# Side-chain swaps in a minibinder against a Y-family DNA polymerase

The target is a DNA polymerase Y family protein from an unclassified Pseudonocardia.

Target sequence, possibly a single domain: MPPDPVPVRLLAADGTEVHPAAPDLLDGIPHRVAGGAPDREVTGWAGPWPVHTRWWAPDGPGPAVRLQVVLADGAALLLVHRGGRWEVTGVYD

Starting binder sequence: MHISYKEAKKKYPELAKEVDEKVKKAPPEHKKAAKALYKIFLIEFAETGDEELLDMIKNGGPINFR

Computed backbone of the complex, before any changes:
Amino acid sequence: MPPDPVPVRLLAADGTEVHPAAPDLLDGIPHRVAGGAPDREVTGWAGPWPVHTRWWAPDGPGPAVRLQVVLADGAALLLVHRGGRWEVTGVYD
Amino acid sequence: MHISYKEAKKKYPELAKEVDEKVKKAPPEHKKAAKALYKIFLIEFAETGDEELLDMIKNGGPINFR
């Protein structure tokens, strides 16, 4: 049983939240990841792109998009946006 | 726990060459971030088999930098 995803906020430079405008487009430029801990600066990102795992099925998890972010402290995160919020589903290096 | 980049390269050496090529083409000021992002594409592909990640490696993906 994998651990629960950790909710986070993706923030633009002005502190507004960044969300997908479309499955392949963000509505702003990510600068920070905030959530329960000190804010972490974003230096790069890949995506978003749609999650294709049974999104169409009535009993499936519903539509979602993925985003990878690289942080200034050397970590990289895999984020999934579902239901209006981002969650960390992977942490790398 | 995810597999290491070394293990992912061993599993998919041709894709690792693609990763190296994409990182080489990145602007110098962004090579560190590009390297991190492409390494994760390969690791995630090696773990999951997600065809979208394969496409990102081969076609350059939608990668952005500050």

All structures and effects described here come from computation, and none has been measured in an experiment.

## Trial 1: E52V, I63K, F65I

Together, E52V, I63K and F65I are predicted to be very damaging. In the starting binder, Glu52 of helix 4 rests against target His52, while the strand residues Ile63 and Phe65 only graze the target's Thr43 to Ala46 stretch. The variant cannot be placed reliably on the target, so its contacts offer no explanation, and the starting design stays.

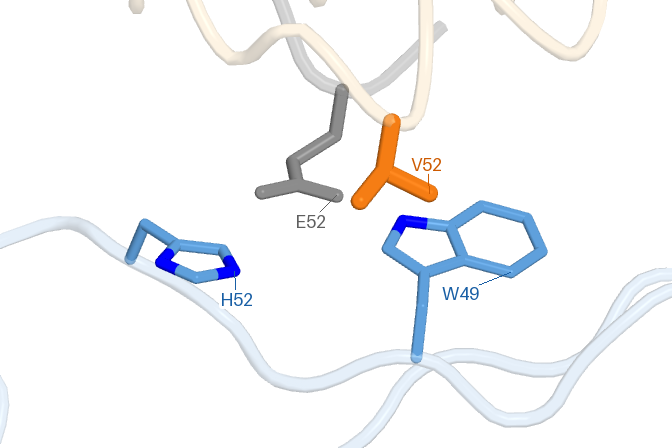
E52V is shown near target Trp49 and His52, with the old side chain gray, the new one orange and target residues blue. Throughout, dashed lines are the polar contacts of just the one model drawn; some don't hold up in repeat predictions, and the text doesn't count them.

## Trial 2: F41S, F65I, R66A

The swaps F41S, F65I and R66A are expected to hurt. Binder Phe41, in helix 3, lies against target Ala46, Trp49 and Gln68. The binder's last residue, Arg66, hydrogen-bonds to target His31 and forms a salt bridge with target Glu41. Shortening both side chains plausibly gives up these interactions, but no dependable structure emerges to confirm it. The swaps are dropped.

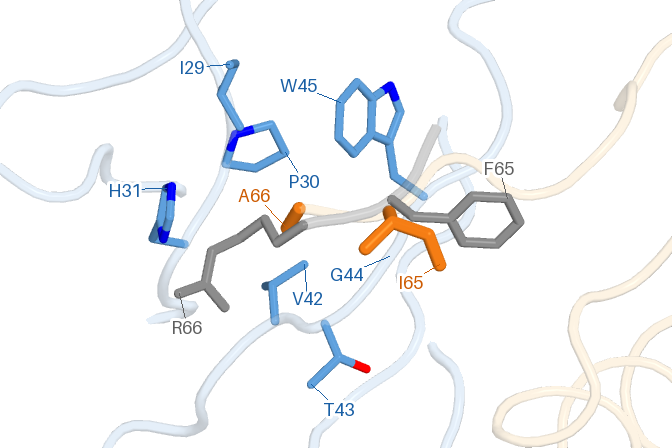
R66A and F65I appear with target Ile29 to His31 and Val42 to Trp45.

## Trial 3: R66K

R66K alone is predicted to be tolerated, with about the same binding as the start. Lysine loses the hydrogen bonds to target His31 and the Val42 backbone, but keeps the salt bridge with target Glu41 and the backbone pairing with target Thr43. Arginine's particular hydrogen bonds therefore seem dispensable. With no gain, the starting design remains.

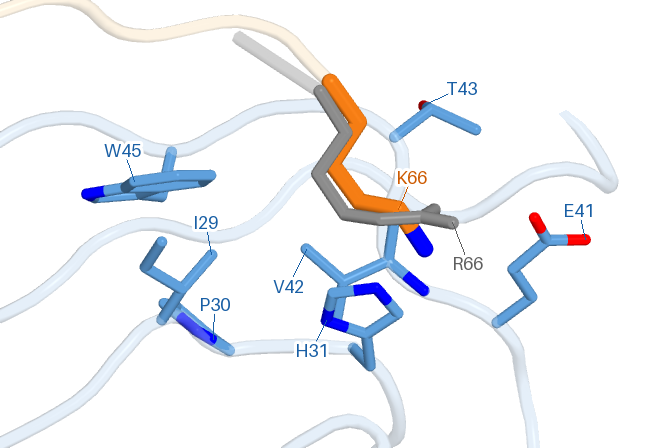
R66K is drawn among target residues including His31, Glu41, Val42 and Thr43.

## Trial 4: L37Y, F41V, E44D

With L37Y, F41V and E44D, predicted affinity is lower. All three alter the binder's helix 3, where Leu37 nestles against target Trp45, Gln68 and Val70, Phe41 covers the adjoining patch, and Glu44 hydrogen-bonds to target Tyr92. Tyrosine may be too bulky, or valine and aspartate too short, but the variant's placement is too uncertain to tell. None is kept.

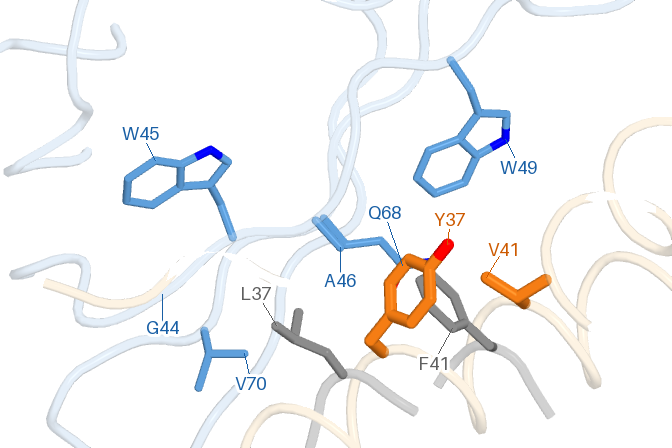
L37Y and F41V are shown with target Gly44 to Ala46, Trp49, Gln68 and Val70.

## Trial 5: A36I, R66N

The pair A36I and R66N is predicted to strengthen binding. In helix 3, binder Ile36 touches target Val70 as alanine did, but offers more nonpolar surface. Binder Asn66 gives up the interactions with target His31 and Glu41, keeps the hydrogen bonds to the target backbone at Val42 and Thr43, and adds one at Pro30. Either swap could supply the gain, and both enter the best design so far.

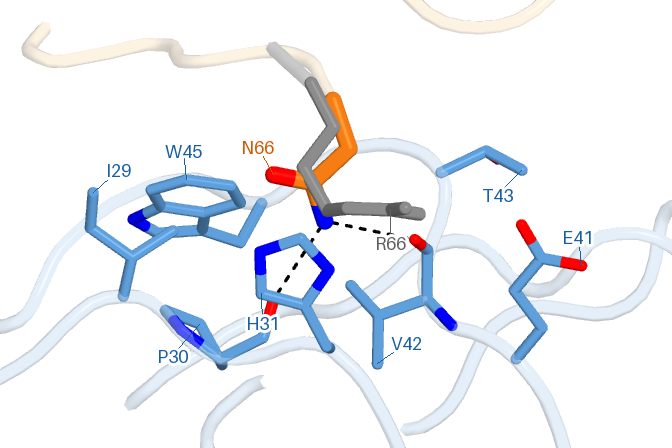
R66N appears with target Ile29 to His31, Glu41 to Thr43, and Trp45.

## Trial 6: A33T

A33T is expected to help. Binder Ala33, in helix 3, scarcely reaches target Thr43 and Val70, whereas threonine hydrogen-bonds to the first and packs against the second. Having both a hydroxyl and a methyl group, it appears well matched to this partly polar, partly nonpolar site. The gain belongs to this single swap, which is carried forward.

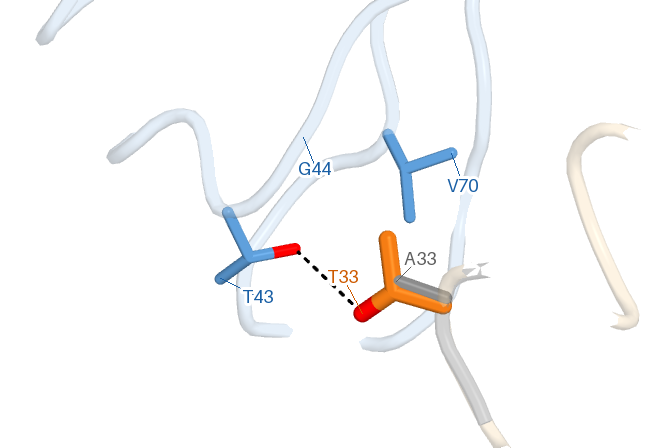
A33T is drawn beside target Thr43, Gly44 and Val70.

## Trial 7: I40Y, M56W, N64W

The predicted effect of I40Y, M56W and N64W is strongly negative. Binder Tyr40 still touches target Tyr92 but exchanges target Gln68 for Ala76. In helix 4, binder Trp56 meets target Ala46 where methionine met Trp49. Binder Trp64 preserves the contacts with target Trp45, while binder Ile43 and Glu44 lose their packing against target Tyr92. The large rings may fit poorly, though none can be blamed individually. All are discarded.

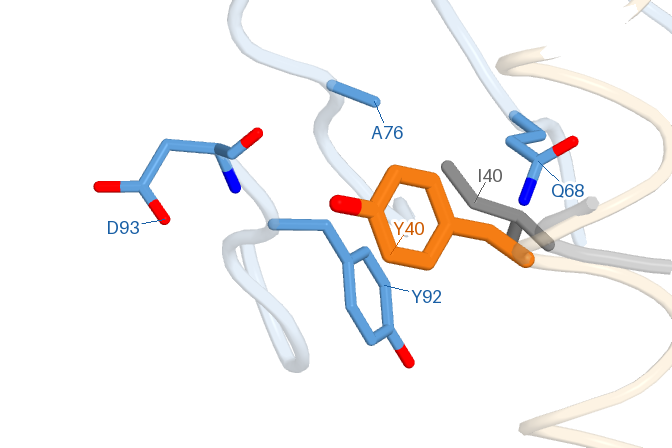
I40Y is shown with target Gln68, Ala76, Tyr92 and Asp93.

## Trial 8: M56F, I63L, N64H

Combining M56F, I63L and N64H is predicted to be advantageous. Each new binder residue keeps its predecessor's partners: Phe56 lies against target Trp49, Leu63 skims target Trp45 and Ala46, and His64 both packs against target Trp45 and pairs with its backbone.

Nearby, binder Leu37 and Pro62 gain packing against target Ala46 and Gly47, respectively, although Leu37 loses a backbone hydrogen bond to target Gln68. Single rings may suit the target's tryptophans better than the double rings of trial 7, but no swap is isolated. All three join the best design so far.

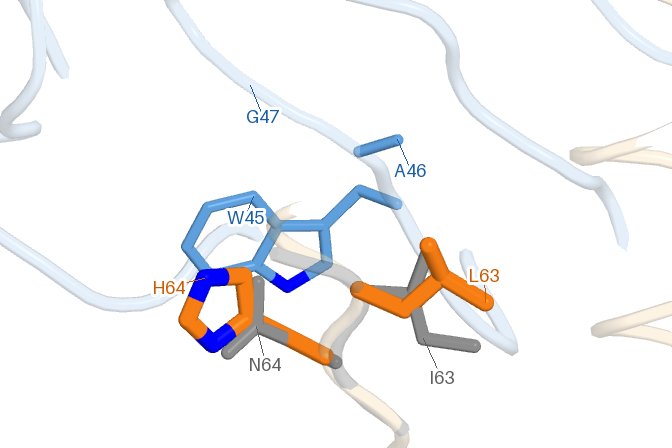
N64H and I63L appear alongside target Trp45, Ala46 and Gly47.

## Trial 9: K31R, K35R, E44R

Predicted affinity is higher with K31R, K35R and E44R, all in helix 3. Binder positions 31 and 35 make no lasting target contact before or after. Binder Arg44 retains the contact with target Leu78 and replaces glutamate's hydrogen bond to target Tyr92 with packing, but it also brings a positive charge close to the target's own Arg66.

The hydrogen bond from binder Thr33 to target Thr43 is seen again, while some packing by binder Leu37, Phe41 and Ile43 disappears. These mixed changes do not clearly explain the gain. The three swaps are carried forward.

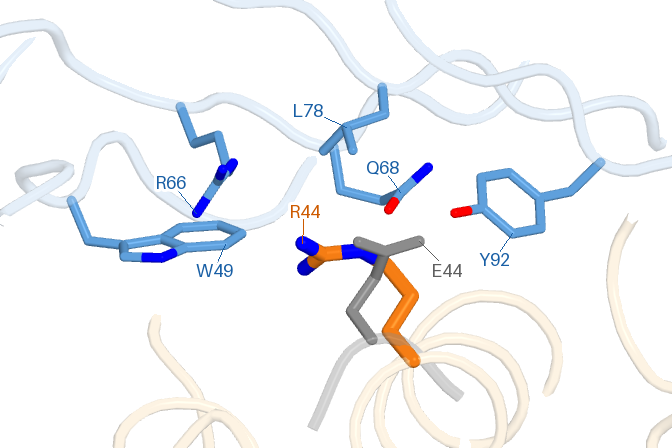
E44R is drawn with target Trp49, Arg66, Gln68, Leu78 and Tyr92.

## Trial 10: F41L

F41L is predicted to weaken binding greatly. In the best design so far, Phe41 rests on target Ala46; leucine touches target Trp49 and Gln68 instead. New contacts form elsewhere, including a hydrogen bond from binder Glu52 to target His52, yet they do not compensate. The flat ring may cover the small alanine in a way that a branched chain cannot, and Phe41 stays.

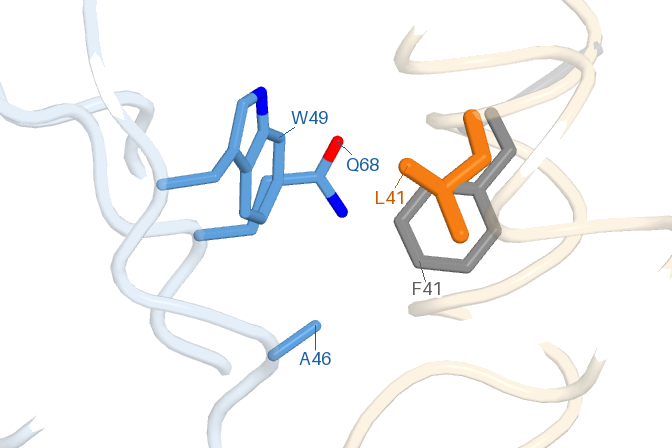
F41L is shown near target Ala46, Trp49 and Gln68.

## Trial 11: E52M, L53V, P62I

E52M, L53V and P62I are expected to hurt considerably. Binder Met52 keeps the contact with target Trp49, but Val53 loses leucine's faint touch there, and binder Phe56 also comes away from that ring. In the loop before the binder's strand, Pro62 packs against target Gly47 and pairs with its backbone, whereas Ile62 only brushes the surface. Proline's rigidity may hold the loop in position for that hydrogen bond, though its share of the loss is unknown. The set is dropped.

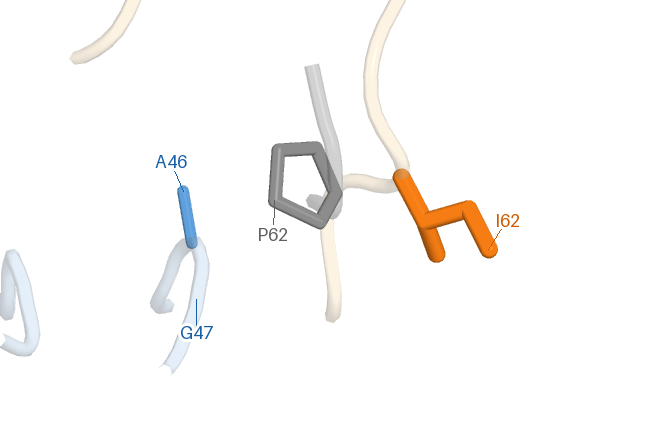
P62I appears next to target Ala46 and Gly47.

## Trial 12: L37V, N66P

For L37V with N66P, the predicted effect is large and negative. The shorter binder Val37 loses target Trp45 and hardly reaches target Gln68 and Val70. Binder Pro66 lies against target Thr43 and Trp45 but makes none of asparagine's hydrogen bonds, consistent with proline having neither a backbone NH nor a polar side chain. Both losses could matter, and neither swap is retained.

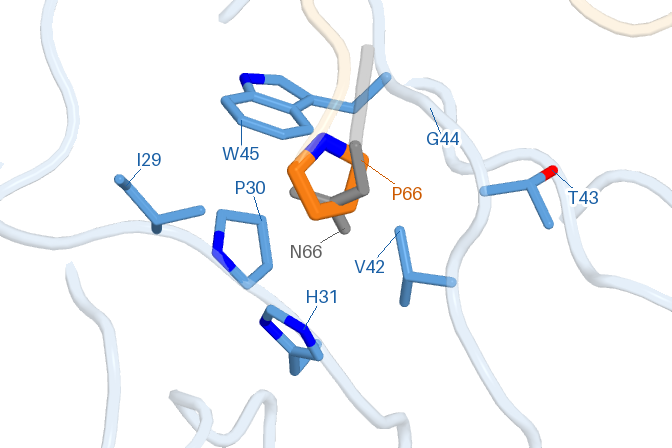
N66P is drawn with target Ile29 to His31 and Val42 to Trp45.

## Trial 13: I40K

On its own, I40K is predicted to be highly damaging. Binder Ile40 packs against both Gln68 and Tyr92 of the target, while lysine keeps only Tyr92. The disturbance spreads: binder His2 loses its hold on target Val91 and Tyr92, and binder Thr33 loses its hydrogen bond. As tyrosine also lost Gln68 in trial 7, this site seems to prefer a compact, branched, nonpolar side chain. Ile40 remains.

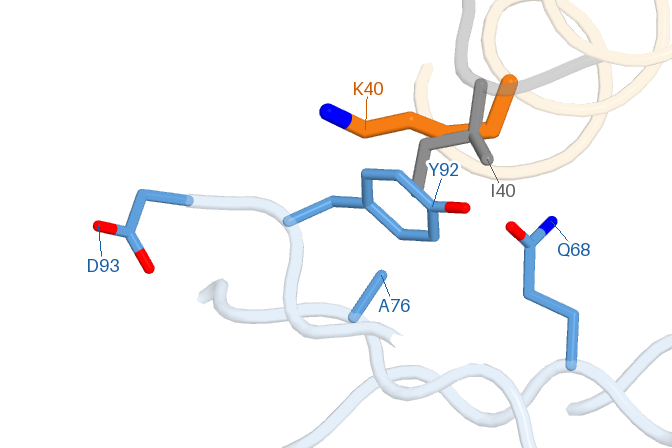
I40K is shown among target Gln68, Ala76, Tyr92 and Asp93.

## Trial 14: K32R, I36A, E52S

The swaps K32R, I36A and E52S lower the predicted affinity. Binder position 32 has no persistent target partner in either form. Ile36 reaches target Val70 and Gly74, but alanine keeps only Val70, and binder Ser52 largely gives up glutamate's packing against target Trp49. The result fits a useful role for Ile36, as trial 5 does, although neither trial isolates it. The best design so far is unchanged.

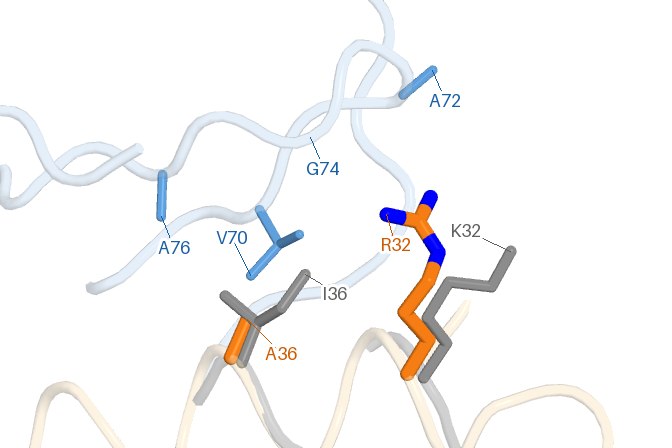
I36A and K32R appear with target Val70, Ala72, Gly74 and Ala76.

## Trial 15: L63K

Predicted affinity is much lower with L63K. Leucine and lysine alike make only glancing contact with target Trp45 and Ala46, so the contacts do not explain the drop. A nonpolar residue here may help seat the binder's strand against its own fold. That would fit the acceptance of isoleucine and leucine, as well as the loss in trial 1, which also included Lys63. Leucine is kept.

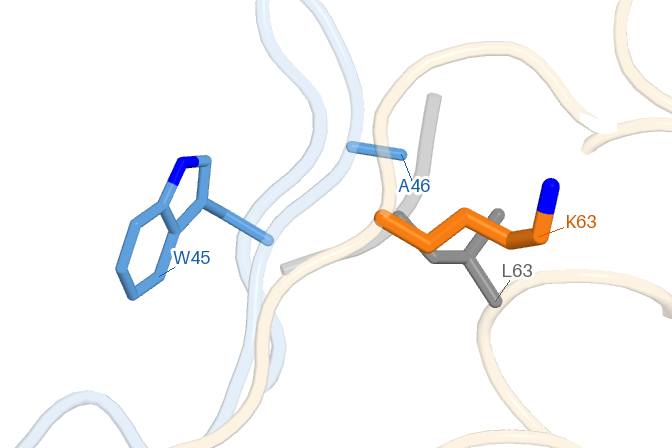
L63K is drawn beside target Trp45 and Ala46.

## Trial 16: L37A, D50N, F56A

Together, L37A, D50N and F56A are predicted to weaken binding. Binder Ala37 makes a backbone hydrogen bond to target Gln68 but loses all of leucine's packing. In a binder loop, Asp50 grazes target Arg66, while its replacement grazes target Tyr92. Binder Ala56 still touches target Trp49.

The whole binder shifts, perhaps to fill the space left by the smaller side chains, and its His2 and Ile40 lose contacts. These swaps are set aside.

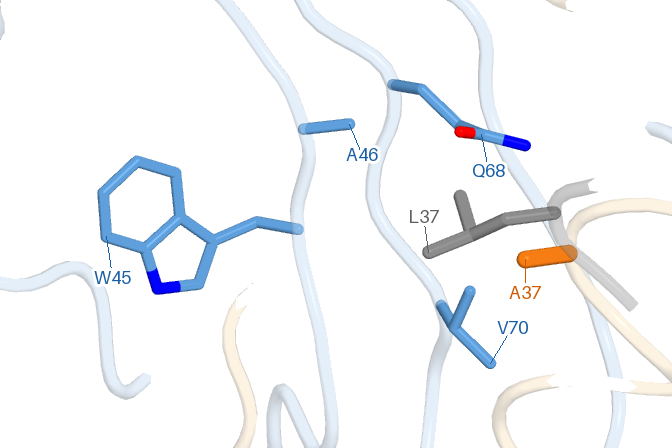
L37A is shown with target Trp45, Ala46, Gln68 and Val70.

## Trial 17: R44H, F65M, N66S

R44H, F65M and N66S are expected to hurt substantially. Binder His44 removes the like-charge pairing and packs against target Arg66 and Leu78, but leaves target Tyr92. Binder Met65, like phenylalanine, makes little contact. Binder Ser66 hydrogen-bonds to the target backbone at Val42 and Thr43 but misses Pro30, and binder Thr33 loses its hydrogen bond. Shorter reach at positions 44 and 66 may contribute to the loss, and none of the swaps is adopted.

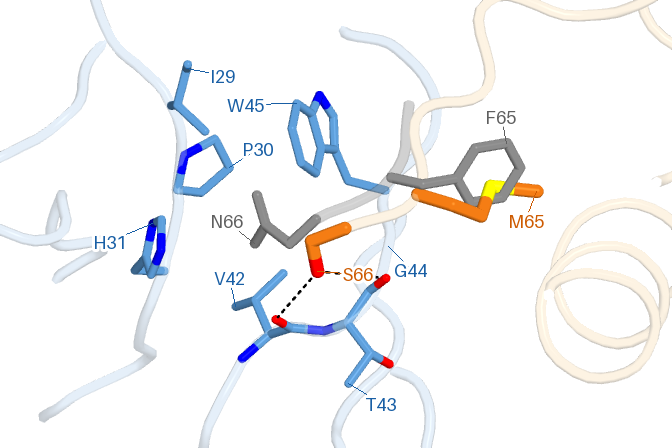
N66S and F65M appear with target Ile29 to His31 and Val42 to Trp45.

## What this target wants from a binder

The best design overall comes from trial 9 and carries K31R, A33T, K35R, A36I, E44R, M56F, I63L, N64H and R66N. Its predicted binding is far better than that of the start, and its interface is modelled with confidence.

Final binder sequence: MHISYKEAKKKYPELAKEVDEKVKKAPPEHRKTARILYKIFLIRFAETGDEELLDFIKNGGPLHFN

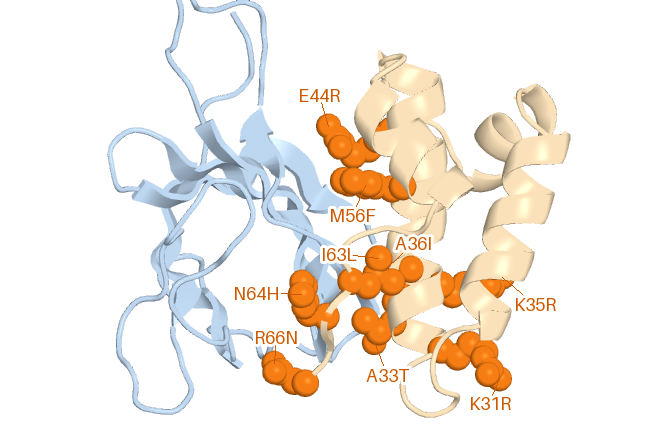
The final complex shows the target in pale blue and the binder in pale orange, with side chains that differ from the start as orange spheres.

The predictions favor a mostly nonpolar face on the binder's helix 3: Ile36 on target Val70 and Gly74, Leu37 on target Trp45, Gln68 and Val70, Ile40 on target Gln68 and Tyr92, and Phe41 on target Ala46. At one end, binder Thr33 adds a hydrogen bond to target Thr43; at the other, binder Arg44 joins His2 against target Tyr92. Single swaps support threonine at 33, isoleucine at 40 and phenylalanine at 41, while the evidence for 36, 37 and 44 comes from combined swaps.

They also favor hydrogen bonds along the target's backbone, made by binder Pro62, His64 and Asn66 to target Gly47, Trp45 and Thr43, with the polar Asn66 also reaching target Pro30 and Val42. Binder Phe56 and Glu52 cover target Trp49, and binder position 63 does best with a nonpolar side chain despite its slight contact.

The clearest things to avoid in the binder are lysine at 40 or 63 and leucine at 41. Combined swaps also caution against shrinking Leu37, placing very large rings at 40, 56 and 64 together, replacing Pro62, and ending the chain with proline.